# A minibinder interface on a YlxP-like protein

The target is a YlxP-like protein from Planctomycetota, or possibly one domain of it. Its binding site consists mainly of β-strands, bordered by loops, part of a helix and both ends of the chain. All structures and binding outcomes here are computed predictions, and none is measured experimentally.

Target sequence: MATTLGLLHLEFRIAGASSLKDKRRSVKSFKDRLAARRNVSVAEVEAQDDHRRAVVAVAMVGSDRRYVEGALQQIVNEAVAYRDMVLVEHELEWL

Starting minibinder, 89 residues: ENLEEALERRRRQAEEVLGVELGGEGEEEEEEEEDEEGDSPVMKANKRFQRKAFRKLRRKARRAKTEDAQNFLKSVAQQLLAQLDLIAQ

Predicted structure:
């Protein structure tokens, strides 16, 4: 079995947020949902001082590249469907 | 092990494998680890992956500009260490 590490960056626009507090609530809700249901590391890693944007990083380590890729793609699909933020870009990097 | 001990152990492990002090530049020591006699091809491949992955994580940690990004990379290193421990069993 070969160890693999996938790193997914998700960039969101948050049109309804009027303050950093509003943004942090929406970002936290998304992060908590992922952490509760999946074996991933997740954090906001850029744009912390901008209430209109968030960049969330998600990492998964596994022993099957196809499984990790599928799981991260499902997370992209969840991000697309997340009502509080609009996904504008995503990037998957393999380390 | 209580919660405080577990959190400190995780922090020490992440700092050790990343070679980076919180909030600052760390010195990086490039290791050239020799394979032990008797290592199987699989063990050699895992050691090479480990070296490459942690090297990439160390570089990202040195370039990370926020504490949140640095803490994220420490979490990733911990997750990678946990997976490698499972393989070694």
């Amino acid at each position: 079995m070969a160890t693999t590490l996938g790193l997914l960056h998700l960039e969101f626009r948050i049109a309804g947020a009027s303050s950093l507090k509003d943004k942090r609530r929406s970002v936290k809700s998304f992060k908590d949902r992922l952490a509760a249901r999946r074996n991933v590391s997740v954090a906001e890693v850029e744009a912390q001082d901008d209430h209109r944007r968030a960049v969330v990083a998600v990492a998964m380590v596994g022993s099957d590249r196809r499984y990790v890729e599928g799981a991260l793609q499902q997370i992209v699909n969840e991000a697309v469907a997340y009502r509080d933020m609009v996904l504008v870009e995503h990037e998957l990097e393999w380390l | 092990e209580n919660l405080e001990e577990a959190l400190e152990r995780r922090r020490r492990q992440a700092e050790e494998v990343l070679g980076v002090e919180l909030g600052g530049e760390g010195e990086e020591e490039e290791e050239e680890e020799e394979d032990e006699e008797g290592d199987s091809p699989v063990m050699k491949a895992n050691k090479r992956f480990q070296r490459k992955a942690f090297r990439k994580l160390r570089r990202k940690a040195r370039r990370a500009k926020t504490e949140d990004a640095q803490n994220f990379l420490k979490s990733v290193a911990q997750q990678l260490l946990a997976q490698l421990d499972l393989i070694a069993q």

In the starting model, binder helix 2 lies against the target's termini, with Phe49 on target Thr3 and Thr4. Helix 3 presents Phe72, Val76, Gln79 and Leu80 to the strands. Each mutant is made from, and compared with, the incumbent, the best design so far. Target residues are identified as such, and all others belong to the binder.

## The strand surface around Phe72

The first mutant carries asparagine in place of Lys60, glutamine in place of Thr66, tyrosine in place of Phe72 and serine in place of Ile87; the predicted verdict is strongly detrimental. In the incumbent, Phe72 rests on a largely nonpolar patch including target Leu7, Val42, Ala57 and Ala59, while Lys60 forms a salt bridge with target Glu93. The mutant cannot be placed reliably on the target. Burying a tyrosine hydroxyl or removing the charge pair could be responsible, but neither is isolated.

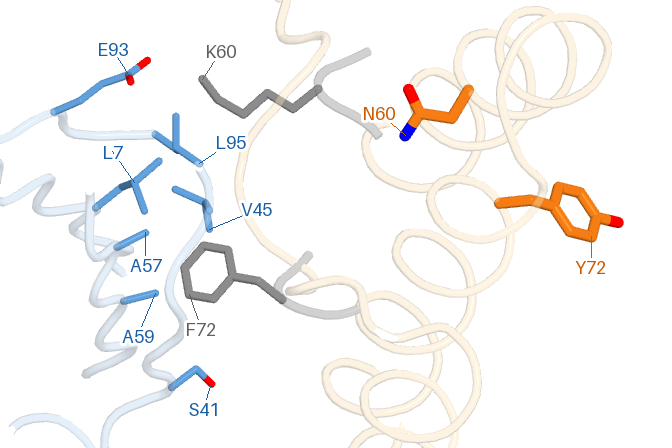
Tyrosine in place of Phe72 and asparagine in place of Lys60 are laid onto the incumbent's pose, with old side chains gray, new ones orange and target residues, including Ala57, Ala59 and Glu93, blue. The close-ups each come from a single predicted structure, whose polar contacts are dashed; the text goes by what most predictions agree on, which may be fewer bonds.

Relative to the incumbent, threonine in place of Lys56, isoleucine in place of both Thr66 and Ala69, and tryptophan in place of Phe72 make a far poorer predicted binder. Beforehand, Lys56 leans on target Leu95 and Ala69 on target Val45; afterwards, no dependable complex emerges. The larger side chains at 69 and 72 may hold helix 3 away from the strands.

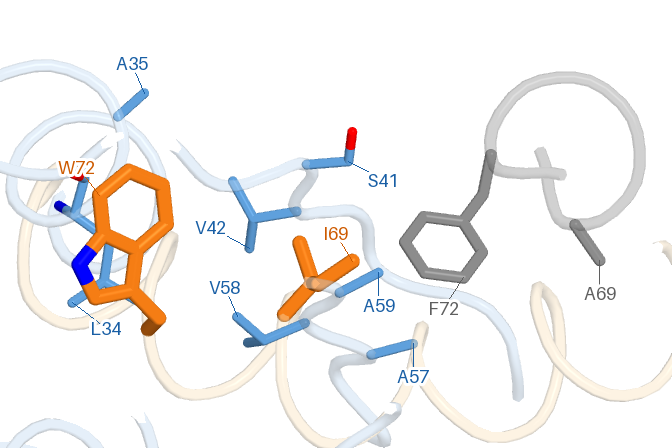
Tryptophan in place of Phe72 and isoleucine in place of Ala69 are overlaid on the incumbent's pose near target Ser41, Val42, Ala57 and Ala59.

## Helices 2 and 3 across the termini and strands

With tyrosine in place of Gln50, the binder's hold is predicted to tighten greatly. The glutamine has no persistent partner, whereas the tyrosine lies against target Thr3, plausibly because its broad ring extends the packing face of helix 2. Elsewhere, Phe49 reaches target Leu5 and Asp68 pairs with target Lys31. Lys56 leaves target Leu95 and takes over the bridge to target Glu93 from Lys60, and Phe72 loses target Leu7. The benefit may therefore include a resettling of the whole interface. This mutant becomes the incumbent.

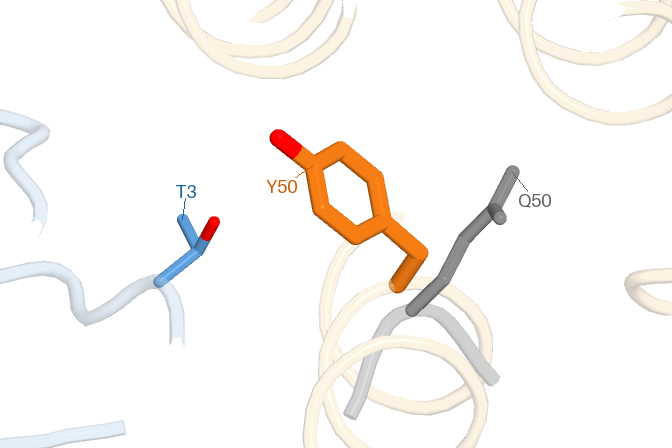
Tyrosine in place of Gln50 is shown beside target Thr3.

With glycine in place of Ala14, phenylalanine in place of Lys56, glutamine in place of Ala69 and isoleucine in place of Val76, modelled binding moves upward. Phe56 trades the salt bridge for nonpolar contact with target Leu95. Gln69 hydrogen-bonds to the backbone of target Val45, where the incumbent's alanine has no lasting contact. Ile76 keeps the backbone hydrogen bond with target Ser41 and, being slightly larger, also meets target Ala59. Position 14, in helix 1, engages the target in neither form. The credit cannot be divided, and all four mutations are carried forward.

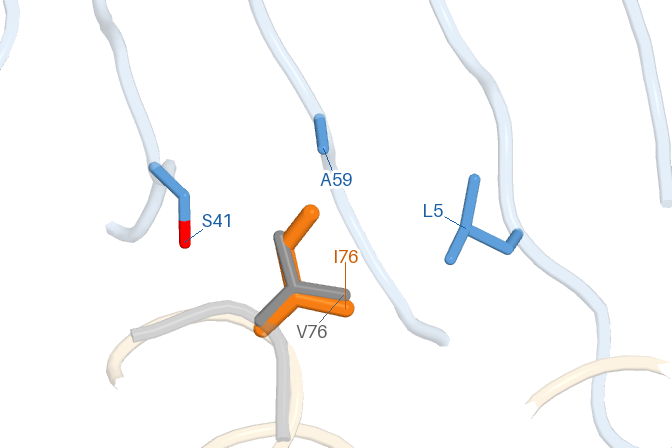
Isoleucine in place of Val76 is shown with target Leu5, Ser41 and Ala59.

Consider glutamate in place of Gln83, which leaves predicted binding about the same. Both residues lie against target Thr3, Val61 and Gly62. Glutamate adds hydrogen bonds to target Ser63, and Asn46 gains contact with target Ala2. The cost of stripping water from a carboxylate may offset these gains, and Gln83 stays.

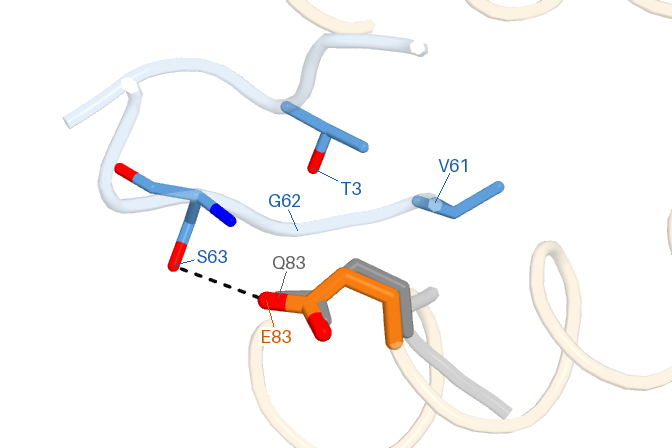
Glutamate in place of Gln83 appears with target Thr3, Val61, Gly62 and Ser63.

Here glycine in place of Ala45, leucine in place of both Phe49 and Phe72, and phenylalanine in place of Gln79 are examined. Predicted binding is greatly diminished, and the binder's position becomes uncertain. In the incumbent, Gln79 hydrogen-bonds to target Ser41 and the backbone of target Ala59 and Val61, which a phenyl ring cannot do. The leucines also offer less surface than the rings they replace, and glycine may destabilize helix 2.

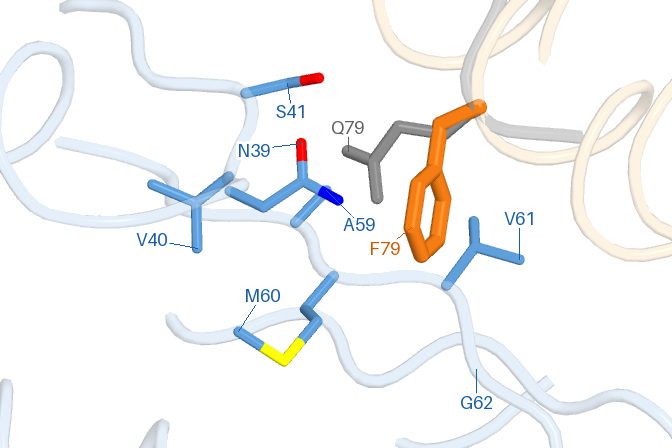
Phenylalanine in place of Gln79 is superimposed on the incumbent's pose near target Ser41, Ala59 and Val61.

## The rim and the target's chain ends

For asparagine in place of Thr66, the computed verdict is inconsequential. This loop position goes from no regular contact to grazing target Gln48, probably too marginal an encounter to matter. The incumbent stands.

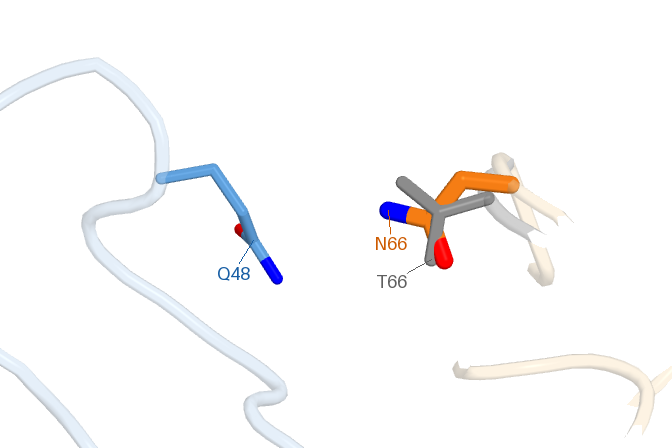
Asparagine in place of Thr66 is shown near target Gln48.

Compared with the incumbent, lysine in place of Val42, methionine in place of Lys52, arginine in place of Phe56 and valine in place of Ile87 give a much poorer predicted binder. Positions 42, 52 and 87 keep their respective partners, target Met1, Leu95 and, faintly, Thr3. Arg56, however, abandons target Leu95 for a salt bridge with target Glu93. An exposed charge pair may be worth less than covering the leucine, which agrees with the earlier replacement of Lys56, although neither mutant isolates this position.

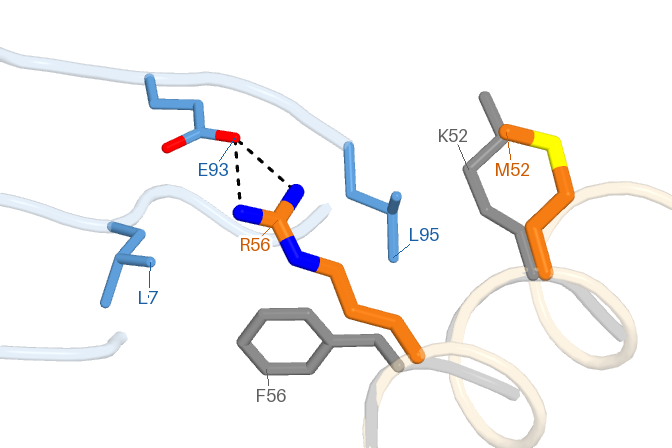
Arginine in place of Phe56 and methionine in place of Lys52 appear with target Leu7, Glu93 and Leu95.

Given tyrosine in place of both Val42 and Phe49, valine in place of Asp68 and tryptophan in place of Ser75, the binder's hold is expected to loosen sharply. No trustworthy arrangement is found, so only the old contacts offer clues. Valine cannot pair with target Lys31, and tryptophan puts bulk where a small serine hydrogen-bonds to target Ser41. Tyr49 would also bring a hydroxyl into the packing around target Leu5 and Leu95.

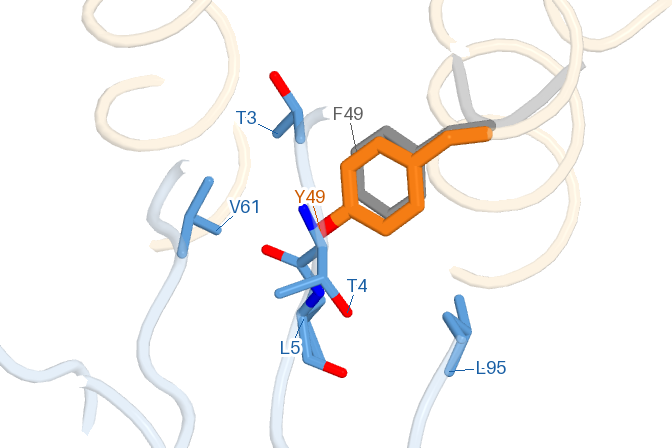
Tyrosine in place of Phe49 is laid onto the incumbent's pose among target Thr3, Thr4, Leu5 and Leu95.

Turning to glutamine in place of Ala82, predicted binding hardly changes. Alanine makes no stable contact, and the longer amide only brushes target Asn39, presumably remaining mostly in water. It is not retained.

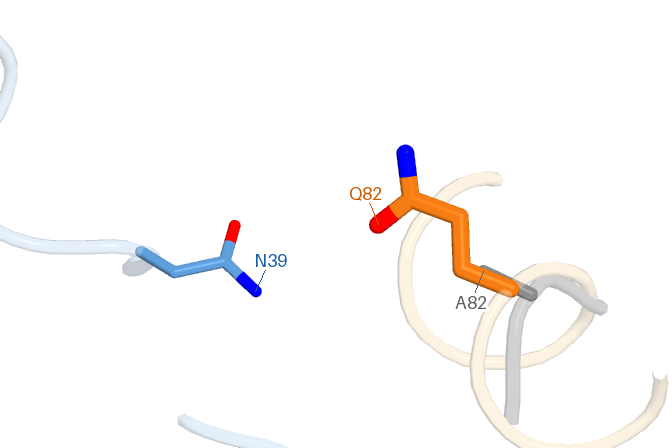
Glutamine in place of Ala82 is shown near target Asn39.

When asparagine in place of Phe49 is examined, modelled binding is diminished. The ring spans target Thr3, Thr4, Leu5 and Leu95, whereas asparagine offers only a hydrogen bond to the backbone of target Thr3. Lys52 also loses target Leu95, and the hydrogen bonds from Ile76 to target Ser41 and from Gln79 to target Ala59 disappear. New contacts by Asn46, Tyr50 and Ile76 do not compensate. This single mutation suggests that broad nonpolar coverage matters more here than a polar bond.

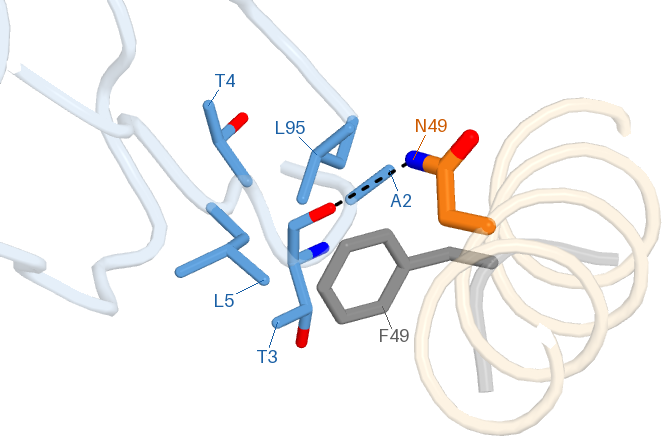
Asparagine in place of Phe49 appears with target Thr3, Thr4, Leu5 and Leu95.

The mutant with serine in place of Val42 receives a neutral predicted verdict. Packing against target Met1 gives way to glancing contact with target Met1 and Ala2. The tip of the chain may be too mobile to reward a hydrophobic partner. Val42 remains.

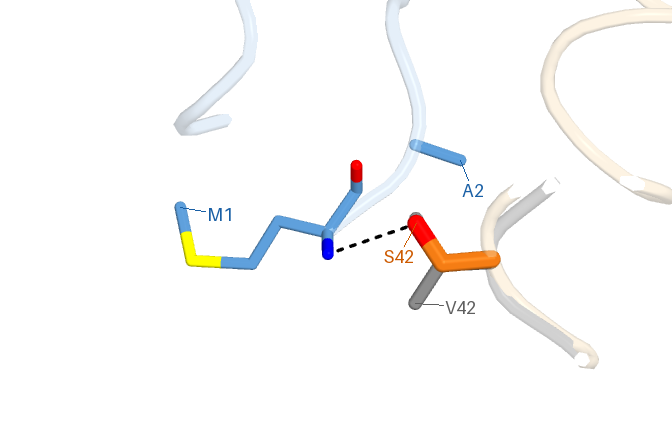
Serine in place of Val42 is shown with target Met1 and Ala2.

## Polar contacts and their neighbors

Against the incumbent, leucine in place of both Ala45 and Ala53, serine in place of Asn46 and asparagine in place of Asp68 make a far weaker predicted binder, with no well-defined binding mode. In the incumbent, Asn46 hydrogen-bonds to target Thr3, and Asp68 engages both target Lys31 and the backbone of target Glu44. Serine may be too short, and asparagine lacks the charge for a salt bridge. The leucines may also crowd target Ala2 and Leu95, which the alanines just reach.

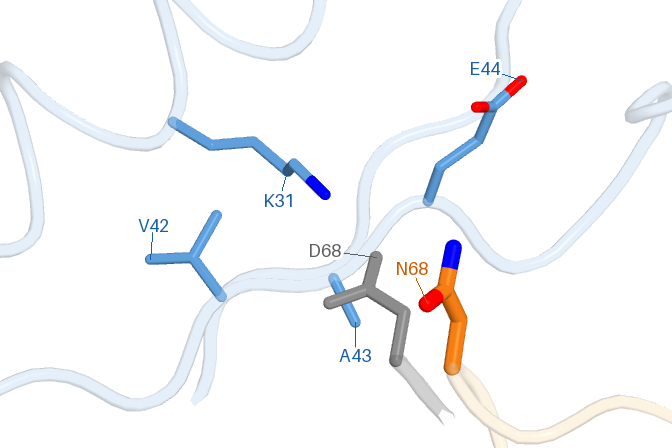
Asparagine in place of Asp68 appears with target Lys31, Val42, Ala43 and Glu44.

With phenylalanine in place of Val42, valine in place of Phe49, glycine in place of Asp68 and alanine in place of Ser75, the predicted hold loosens greatly. Val49 retains only target Thr3, Gly68 forfeits the bonds to target Lys31 and Glu44, and Ala75 lacks the hydroxyl that engaged target Ser41. Ile76 and Gln79 lose hydrogen bonding as well. Added contact with target Ala2 by Phe42 and Asn46 appears insufficient against losses along both helices.

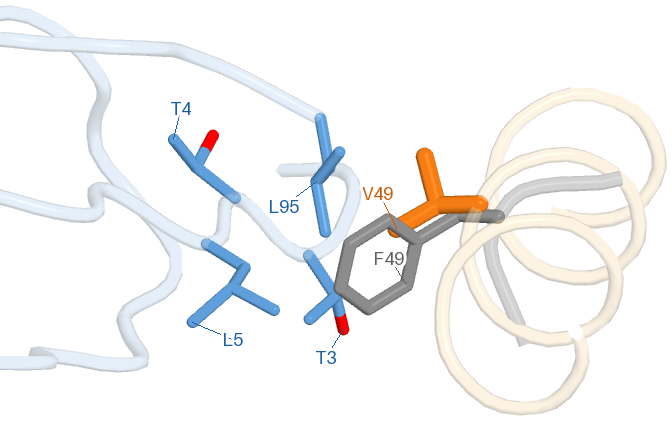
Valine in place of Phe49 is shown with target Thr3, Thr4, Leu5 and Leu95.

## The binder's ends and the face of helix 3

With threonine in place of Asn2, modelled binding moves neither up nor down. Neither residue makes sustained contact with the target from this N-terminal loop, and the incumbent is kept.

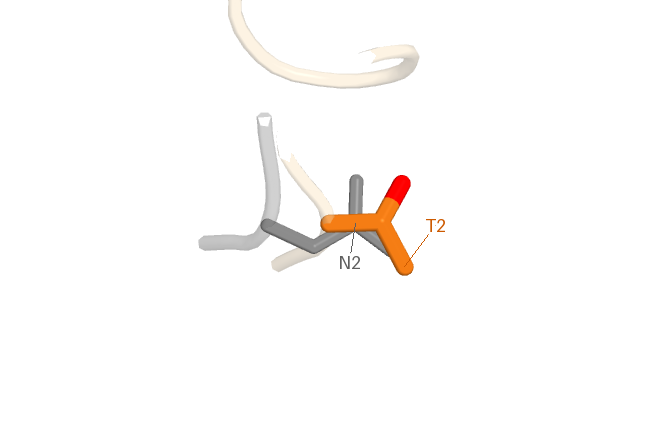
Threonine in place of Asn2 is shown with no target residue near enough to draw.

Consider next glutamate in place of Ala45, arginine in place of Lys52, tyrosine in place of Phe72 and phenylalanine in place of Leu80. Together they severely hurt predicted binding and leave the complex unresolved. As in the earlier Tyr72 mutant, the hydroxyl may be poorly accommodated over target Ala57 and Ala59. A rigid ring could equally disturb the fit of position 80 against target Val61, so the cause remains open.

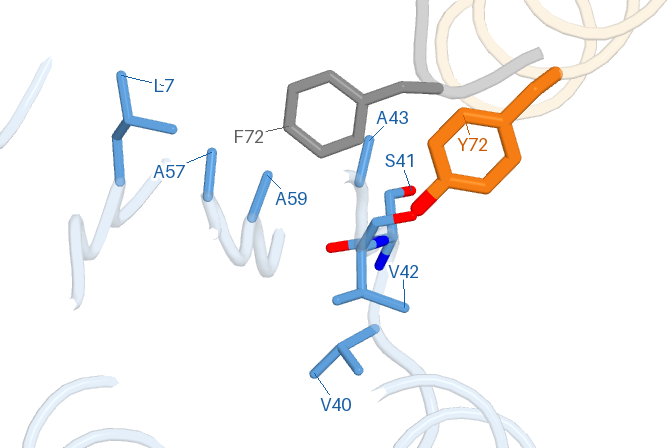
Tyrosine in place of Phe72 is overlaid on the incumbent's pose near target Ser41, Val42, Ala43, Ala57 and Ala59.

Here leucine in place of Ile87 is examined, and predicted binding is essentially unaffected. Either isomer merely skims target Thr3, suggesting that branching matters little at this edge. A new hydrogen bond from Gln83 to target Ser63 brings no evident benefit, and Ile87 stays.

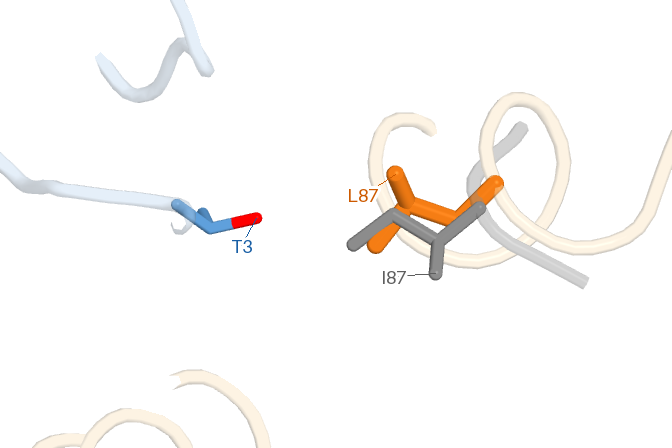
Leucine in place of Ile87 is shown beside target Thr3.

For arginine in place of Ile76, the predicted verdict is strongly detrimental. Isoleucine sits against target Ala59 while forming a backbone hydrogen bond with target Ser41, and the mutant has no credible docked position. Since valine and isoleucine both fit here, the likely explanation is that a long, charged side chain finds neither room nor solvation between helix and strands.

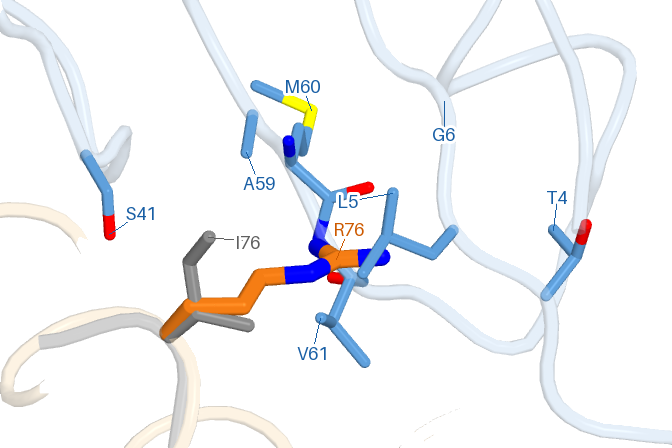
Arginine in place of Ile76 is laid onto the incumbent's pose among target Leu5, Ser41, Ala59 and Val61.

## The complete interface

The best design carries glycine in place of Ala14, tyrosine in place of Gln50, phenylalanine in place of Lys56, glutamine in place of Ala69 and isoleucine in place of Val76. It is predicted to bind far better than the starting design, with a confidently modelled interface.

Final sequence: ENLEEALERRRRQGEEVLGVELGGEGEEEEEEEEDEEGDSPVMKANKRFYRKAFRFLRRKARRAKTEDQQNFLKSIAQQLLAQLDLIAQ

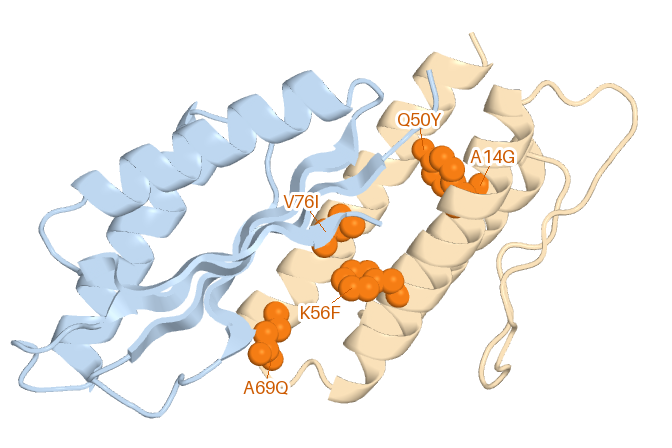
The whole final complex shows the target in pale blue, the binder in pale orange and the side chains that differ from the start as orange spheres.

On helix 2, the predictions favor aromatic side chains covering the target's chain ends. Single mutations support Phe49 and Tyr50, while Phe56 against target Leu95 is supported only in combination. On helix 3, they favor a compact nonpolar residue at 76, flanked by Phe72 and Leu80 on the strands. Polar residues surround this core in the favored design: Asp68 opposite target Lys31, Ser75 at target Ser41, and Asn46, Gln69 and Gln79 bonding to the target's backbone.

The predictions argue most directly against arginine at 76 and asparagine at 49. Every mutant that replaces Phe72 or Asp68 also fares far worse, though always alongside other mutations. The single changes tried at 2, 42, 66, 82, 83 and 87 make little difference, so the predictions favor preserving the close nonpolar fit and its polar border over adding contacts at the rim.